Editing an antibody Fv against ParE

The target is plasmid stabilization system protein ParE, from Alphaproteobacteria.

Target sequence: MLPVRLSPRTLADRDRLFAFLVEMSPQVADRAMAVLQDALGDIGKFPRLGRPGPPGYRRLVVRFGQGGYEVRYRIVPDAVLVTRIFHTREDR

Starting Fv, numbered sequentially along each chain: VH: QVQLVQSGAEVKKPGASVKVSCRASGYNFLKSYISWVRQAPGQGLEWMGWINADSGETDYSQKLQGRVTMTTDTSTNTVYMELRTLQSDDTAVYYCARHQNIDPDDDTDTGLGVWGQGTTVTVSS VL: DVVMTQSPLSLPVTLGQPASISCRSSQSVVDKEGNTYLNWFQQGPGQSPRRLIYKVSNRASGVPDRFSGSGSGTDFTLKISRVEAEDVGVYYCMQFYNSPHTFGGGTKVEIK

Predicted starting complex, target first:
């Protein structure tokens, strides 16, 4: 429904997460990226899916294996803008 | 200078609705979120929800879900808060307050830096 | 909901003496980047609230340096190094990390 746009910081997050996984298993890395892409599509269809917090800040937790991802995003007039992606075991 | 100026005091009967306005000046209205906070007589502060002035996105306190609607009019830089089905315990001073994000790409917020003067709403039979 | 517990509820102080107000959250108000969404507000008699401190320890513009904030995790403190007459009023902490945003019950500072 709404287009999903990734900020420069989010693109770097995705690349970092992919690089980490591919060192362990290219097959796991590919599956993780597919799960993440599906979640980004869900946010486009249902922009209010993530939990709200501070203004301009919704978060969606996506399960993958023993962990998952936290997708941080905001709704802007014409899109969903993804601002960060973290692994759920990432404490920074 | 940044200001939030609210509409005047209201007296309502139980079951009625009230719509309070909050007119912003001195900053880019479309780059802000406005929260509404109320304070019953002699009581503390209660957050009601916020609205994104640009997109119209809202988040309401679950306690008030279904009774509160927040809207904007970008042509007058005004936010409205409507509270329906008023009861006597809705008697309070209602404040609008501006959230400030320093960097849109950082999505951090320094919270409620500018407050309106308050609007007294009295609900009595 | 995140419960914000302030103490004391009433704080009579002597002019020129320090004051300290505690705020405790029932759960973390820190994001994955380490930002802590905890503010302090001051409300003088008959006045609108005013932001004193944002994100634990940052003084808002125009706030005198006798006000300072500190804390981590779930425990936060507002200090006034030397209380002045204009400092009377009610002080609130607020978390705005989780919806609903919630305030502490307030601490009334009075000159004795």
């Amino acid at each position: 429904m709404l287009p999903v746009r990734l900020s420069p910081r989010t693109l770097a997050d995705r690349d970092r997460l992919f690089a980490f996984l591919v060192e362990m298993s290219p097959q796991v890395a590919d599956r993780a990226m597919a799960v993440l892409q599906d979640a980004l599509g869900d946010i486009g269809k249902f922009p209010r899916l993530g939990r709200p917090g501070p203004p301009g800040y919704r978060r969606l937790v996506v399960r993958f294996g023993q962990g998952g991802y936290e997708v941080r995003y905001r709704i802007v007039p014409d899109a969903v803008l993804v601002t960060r992606i973290f692994h759920t075991r990432e404490d920074r | 200078q940044v200001q939030l100026v609210q509409s005047g005091a209201e007296v309502k009967k139980p079951g009625a609705s009230v719509k309070v306005s909050c007119r912003a000046s001195g900053y880019n209205f479309l780059k802000s979120y406005i929260s509404w906070v109320r304070q019953a007589p002699g009581q503390g502060l209660e957050w009601m929800g916020w609205i994104n002035a640009d997109s119209g996105e809202t988040d309401y306190s679950q306690k008030l879900q279904g009774r509160v609607t927040m809207t904007t009019d970008t042509s007058t830089n005004t936010v409205y808060m409507e509270l329906r089905t008023l009861q006597s315990d809705d008697t309070a001073v209602y404040y609008c307050a501006r959230h400030q994000n320093i960097d849109p790409d950082d999505d951090t917020d320094t919270g409620l830096g500018v407050w309106g003067q308050g609007t007294t709403v009295t609900v009595s039979s | 909901d995140v419960v914000m517990t302030q103490s004391p509820l009433s704080l009579p102080v002597t002019l020129g003496q320090p004051a300290s107000i505690s705020c405790r959250s029932s759960q973390s108000v820190v994001d994955k980047e380490g930002n802590t969404y905890l503010n302090w507000f001051q409300q003088g008699p008959g006045q609108s609230p005013r932001r004193l401190i944002y994100k634990v320890s940052n003084r808002a513009s125009g706030v005198p340096d006798r006000f300072s904030g500190s804390g981590s995790g779930t425990d936060f403190t507002l200090k006034i190094s030397r209380v002045e007459a204009e400092d009377v009023g009610v002080y609130y902490c607020m978390q705005f990390y989780n919806s609903p945003h919630t305030f502490g019950g307030g601490t009334k500072v009075e000159i004795k």

All structures and binding effects described here are computed predictions, not experimental measurements.

What happens with heavy D54N and light F96W? Predicted affinity rises, and this design becomes the running best. Light Phe96 only grazed the target, whereas the larger Trp96 rests against target Pro54 and Pro55. Heavy Asn54 has no lasting contact. Aromatic faces suit proline rings, so the tryptophan is the likelier contributor, though the edits are not tested apart.

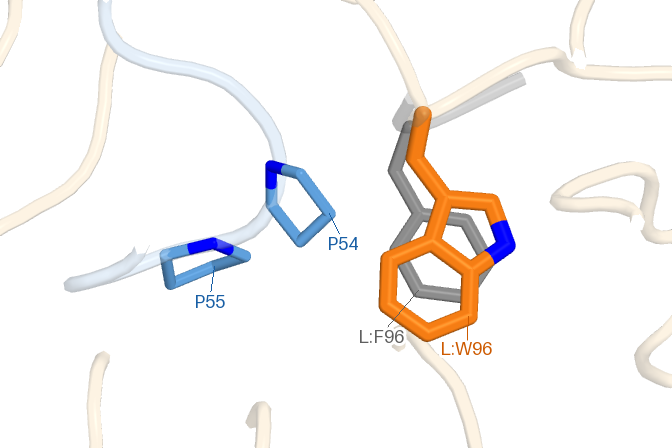
Light F96W beside target Pro54 and Pro55, with the old side chain gray, the new one orange and target residues blue. These views use one predicted model apiece and draw its polar contacts as dashes; some don't hold up in repeat predictions, and the text doesn't count them.

How do heavy N101I, heavy T110D and light K32L fare? Predicted binding is essentially unchanged, so the running best stays. Light Leu32 keeps the lysine's packing against target Glu70 and Phe86 and adds Thr88. Neither new heavy residue steadily touches the target.

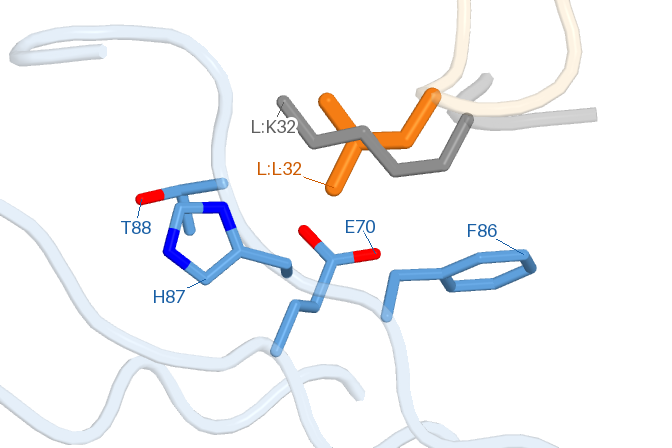
Light K32L with target Glu70, Phe86, His87 and Thr88.

What about heavy H99V with light N98W? The predicted loss is large, and both are discarded. Heavy Val99 still meets target Pro55, but light Trp98 gives up the asparagine's hydrogen bond to target Arg59. A bulky ring may be a poor substitute for that small polar group, although the valine could share the blame.

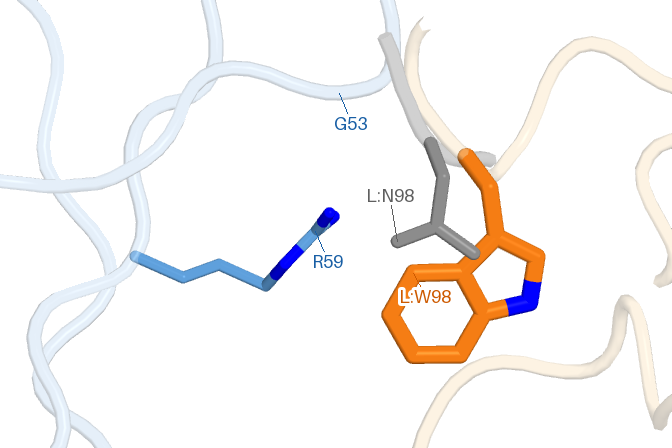
Light N98W near target Gly53 and Arg59.

What do heavy N101I and light K32L do as a pair? Predicted affinity falls, and the pair is not kept. Light Leu32 lies against target Glu70 and Phe86 as lysine did, while heavy Ile101 loses a faint contact with target Arg74. The contacts do not explain why this does worse than the step that also included heavy T110D.

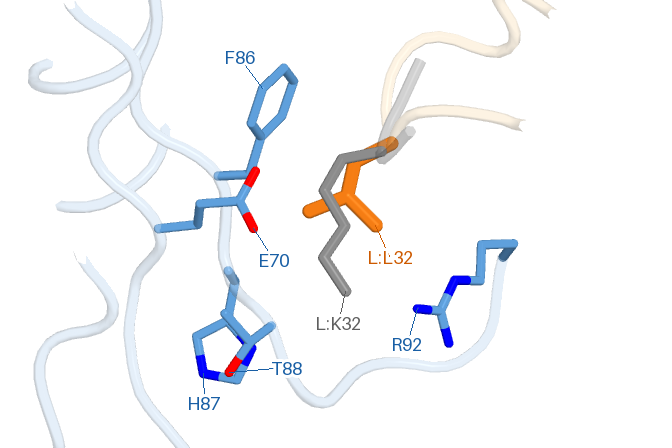
Light K32L among target Glu70, Phe86, His87, Thr88 and Arg92.

Where do heavy P104T and light S99P lead? Predicted binding is sharply reduced, and the running best stands. Heavy Thr104 loses the proline's contact with target Leu81. Light Pro99 touches target Pro52 and Gly53, but the backbone of nearby light Tyr97 no longer hydrogen-bonds to target Arg59. Proline restricts the backbone, so either removing or adding one may reshape a loop.

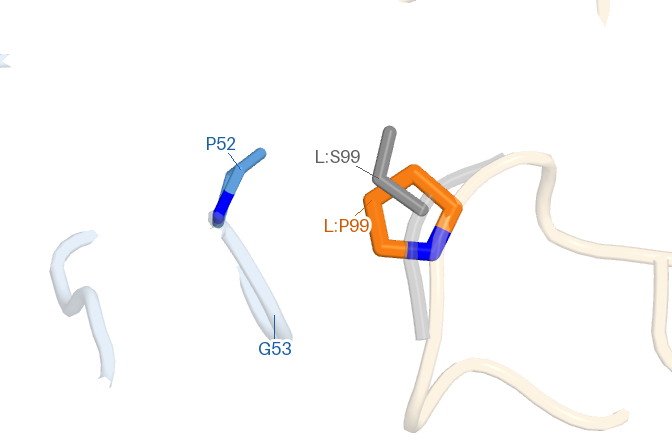
Light S99P beside target Pro52 and Gly53.

What does heavy H99W do alone? It is expected to enhance affinity, and it joins the running best. Like histidine, the tryptophan in this third heavy loop sits against target Pro55. Around it, heavy Ile102 and Pro104 now reach target Tyr57, and heavy Tyr33 hydrogen-bonds to target Arg74. The broader ring may settle the loop well enough to outweigh losses such as the salt bridge from light Glu33 to target Arg72.

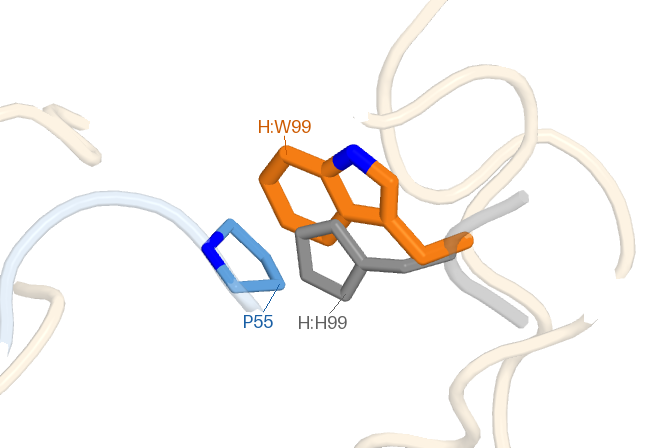
Heavy H99W next to target Pro55.

How does the design respond to light W96Y and N98H? Predicted affinity falls steeply, so neither is retained. Light Tyr96 only brushes target Pro54, where tryptophan packed. Light His98 loses both the contact with target Arg51 and the hydrogen bond to Arg59. Both edits appear to loosen the third light loop's hold.

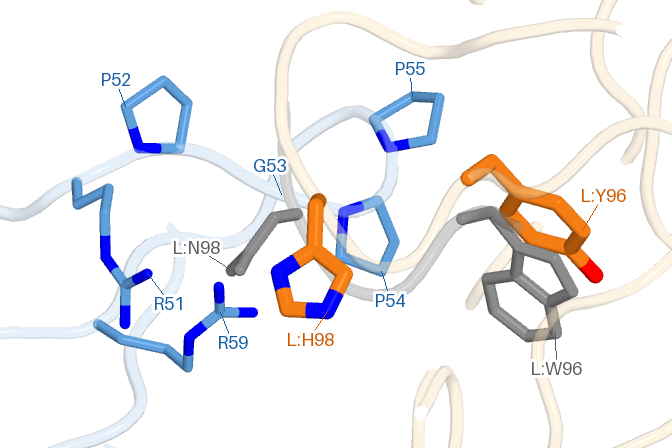
Light W96Y and N98H with target Arg51 through Pro55, and Arg59.

What follows from light Y97A and S99A? A large predicted loss follows, and they are dropped. Light Tyr97 lay against target Arg59 and light Ser99 against target Pro52, both also making backbone hydrogen bonds. The variant cannot be placed reliably on the target. Alanine retains the backbone groups, so the original side chains may help position them.

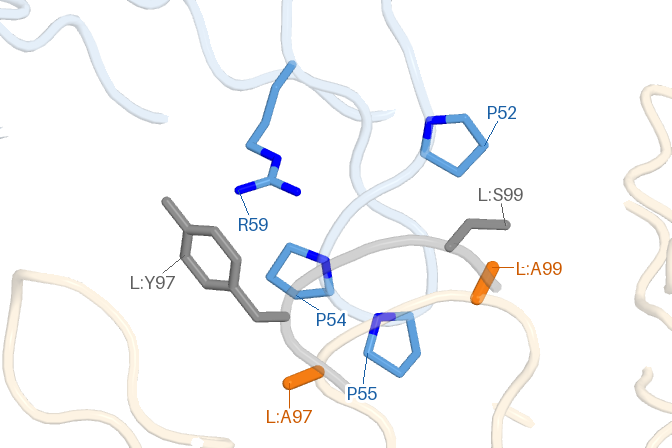
Light Y97A and S99A with target Pro52, Pro54, Pro55 and Arg59.

And light K32L by itself? Predicted binding stays about level, and lysine remains. Leucine covers target Phe86 and Thr88 as lysine does, and also touches Glu70. This suggests that the position relies more on its hydrocarbon portion than on a positive charge.

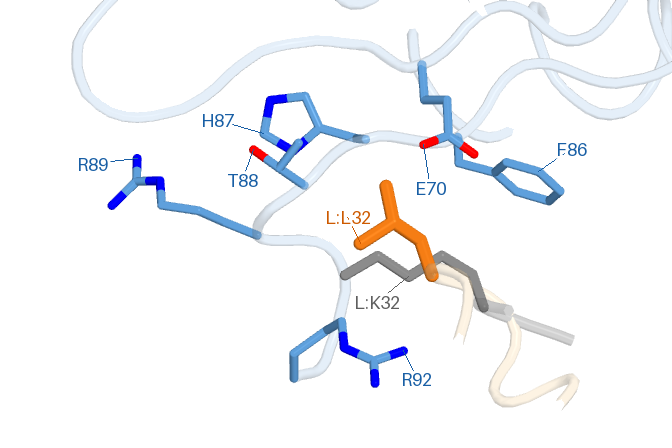
Light K32L facing target residues including Glu70, Phe86 and Thr88.

What if heavy W99H accompanies light K32L and N98H? The combination is expected to reduce affinity and is set aside. With heavy His99 restored, heavy Ile102 and Pro104 leave target Tyr57, while light His98 again fails to hydrogen-bond to target Arg59. Since light K32L alone made little difference, the other edits are the likelier causes.

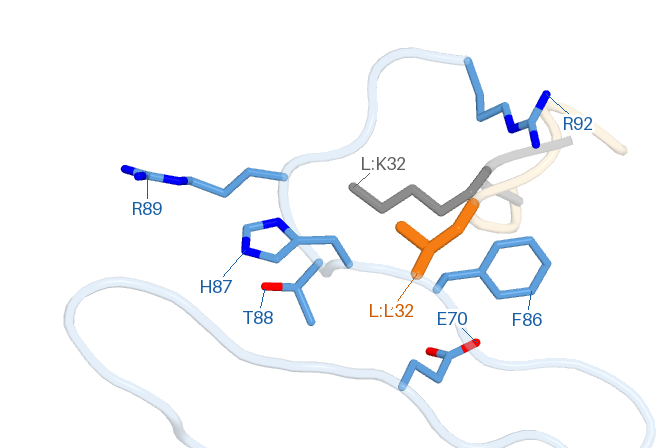
Light K32L shown with target Glu70, Phe86 through Arg89, and Arg92.

How do heavy W99H, light W96F and light Y97W work together? Predicted binding is reduced, leaving the running best in place. Light Trp97 spreads across target Pro54, Tyr57 and Arg59, but light Phe96 hardly reaches target Pro54, and heavy Asp105 loses its salt bridge to target Arg84. The new tryptophan apparently cannot make up for those removed.

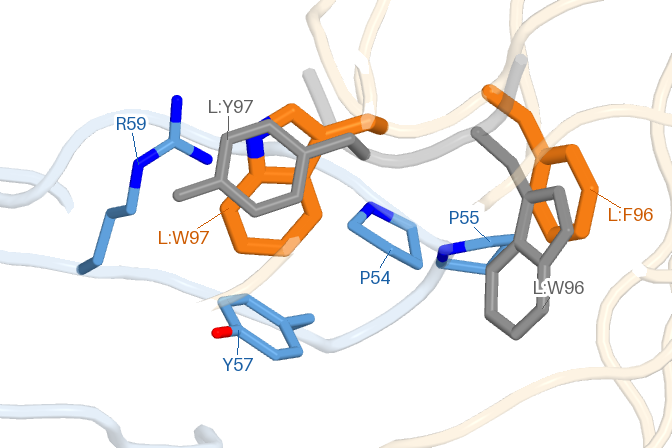
Light Y97W and W96F beside target Pro54, Pro55, Tyr57 and Arg59.

What comes of light E33D, W96E and N98D? Predicted affinity falls a long way, and the set is rejected. No dependable bound arrangement emerges, so the new contacts are unknown. Acids might seem suited to this arginine-rich site, but light Trp96 faced target Pro54, whose nonpolar ring probably offers glutamate little.

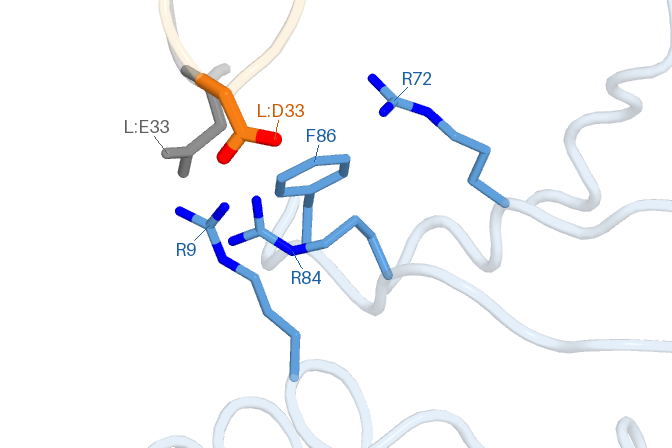
Light E33D, with the variant laid onto the earlier design's pose, near target Arg9, Arg72, Arg84 and Phe86.

What is the effect of light Y97R, N98H and H101S? They are expected to reduce affinity greatly and are not adopted. The original residues engaged target Arg51, Gly53, Pro55 and Arg59, and the variant's placement is uncertain. An arginine beside target Arg59 may be repelled, and serine may be too short to replace histidine's hydrogen bond to the target Gly53 backbone.

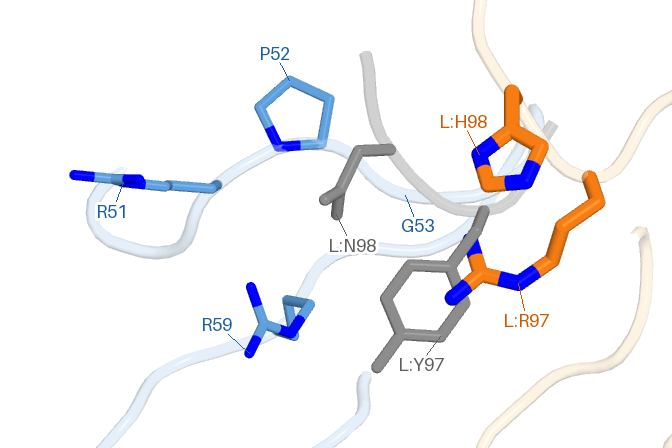
Light Y97R and N98H with target Arg51, Pro52, Gly53 and Arg59.

How about heavy D59V with light S99G? The result is a large predicted loss, and the running best holds. Both original residues leaned on target Pro52. The Fv now sits differently, with heavy Val59 against target Arg16 and the light Gly99 backbone bonded to target Asp15. The contacts around target Pro52 may therefore help orient the binder.

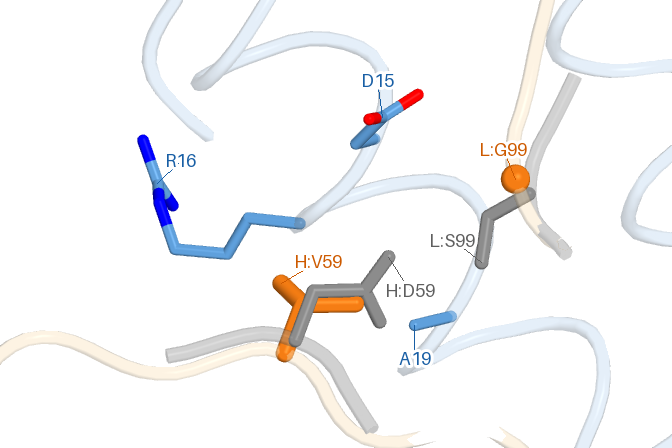
Light S99G and heavy D59V, with the old binder laid onto the new pose, near target Asp15, Arg16 and Ala19.

What do heavy Q100K, heavy I102V and light E33D bring? They bring a predicted gain, and all three enter the running best. Heavy Val102 meets target Pro55 where isoleucine met Tyr57, and heavy Lys100 has no stable contact. The shorter light Asp33 keeps its salt bridge to target Arg84. Nearby, light Asp31 gains a salt bridge to target Arg59 and packing against Phe86, though it nears the like-charged target Glu70. Shorter side chains may allow a closer fit, but no single edit can be credited.

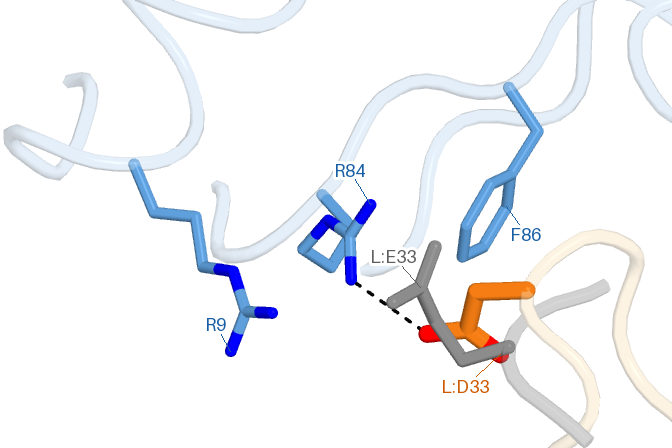
Light E33D beside target Arg9, Arg84 and Phe86.

What does light Y37W change? Predicted binding is strongly reduced, so tyrosine stays. Both rings contact target Pro54, but only tyrosine hydrogen-bonds to target Arg59 and Arg72. Heavy Pro104 also loses target Pro54 and Arg72, and heavy Asp105 its salt bridge to target Arg9. The missing hydroxyl probably matters, and the extra bulk may displace the heavy loop.

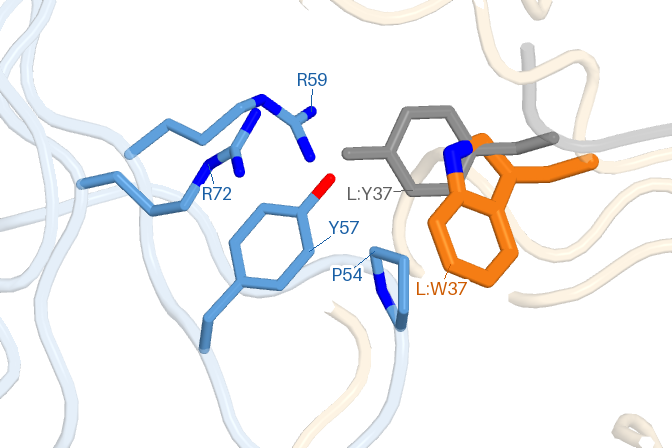
Light Y37W among target Pro54, Tyr57, Arg59 and Arg72.

Which design is best overall? It carries heavy D54N, H99W, Q100K and I102V with light E33D and F96W. Its predicted gain over the start is large, and its interface is modelled with confidence.

Final sequence: VH: QVQLVQSGAEVKKPGASVKVSCRASGYNFLKSYISWVRQAPGQGLEWMGWINANSGETDYSQKLQGRVTMTTDTSTNTVYMELRTLQSDDTAVYYCARWKNVDPDDDTDTGLGVWGQGTTVTVSS VL: DVVMTQSPLSLPVTLGQPASISCRSSQSVVDKDGNTYLNWFQQGPGQSPRRLIYKVSNRASGVPDRFSGSGSGTDFTLKISRVEAEDVGVYYCMQWYNSPHTFGGGTKVEIK

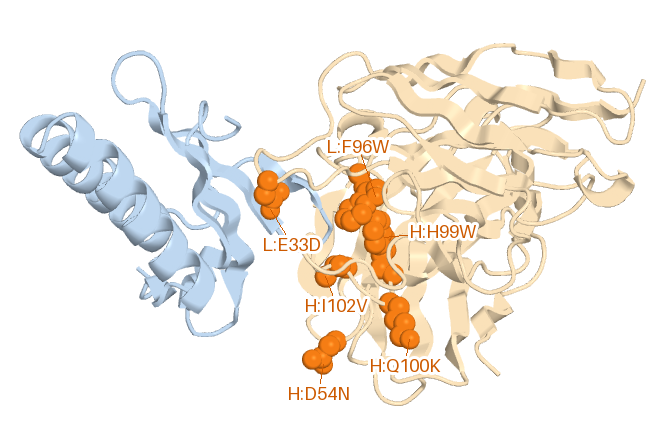
The whole final complex, with the target pale blue, the binder pale orange and side chains that differ from the start as orange spheres.

What does this target want from a binder? The predictions favor aromatic rings around target Pro54 and Pro55: tryptophan at light 96 and heavy 99, alongside heavy Tyr33, heavy Trp50 and light His101. Heavy Trp99 has the clearest support, having been introduced alone. At light 37 they favor tyrosine, which both packs and hydrogen-bonds.

For the target's arginines, the favored design supplies well-placed acids. Heavy Asp105 pairs with target Arg9, Arg72 and Arg84, light Asp31 with target Arg59 and Arg72, and light Asp33 with target Arg84. Against target Phe86, light 32 accepts lysine or leucine.

The predictions also favor keeping light Tyr97, Asn98 and Ser99 and heavy Asp59 and Pro104, although that evidence comes from combined edits. They argue against smaller or charged residues at light 96, rings at light 98, backbone-altering proline or glycine at light 99, and tryptophan at light 37.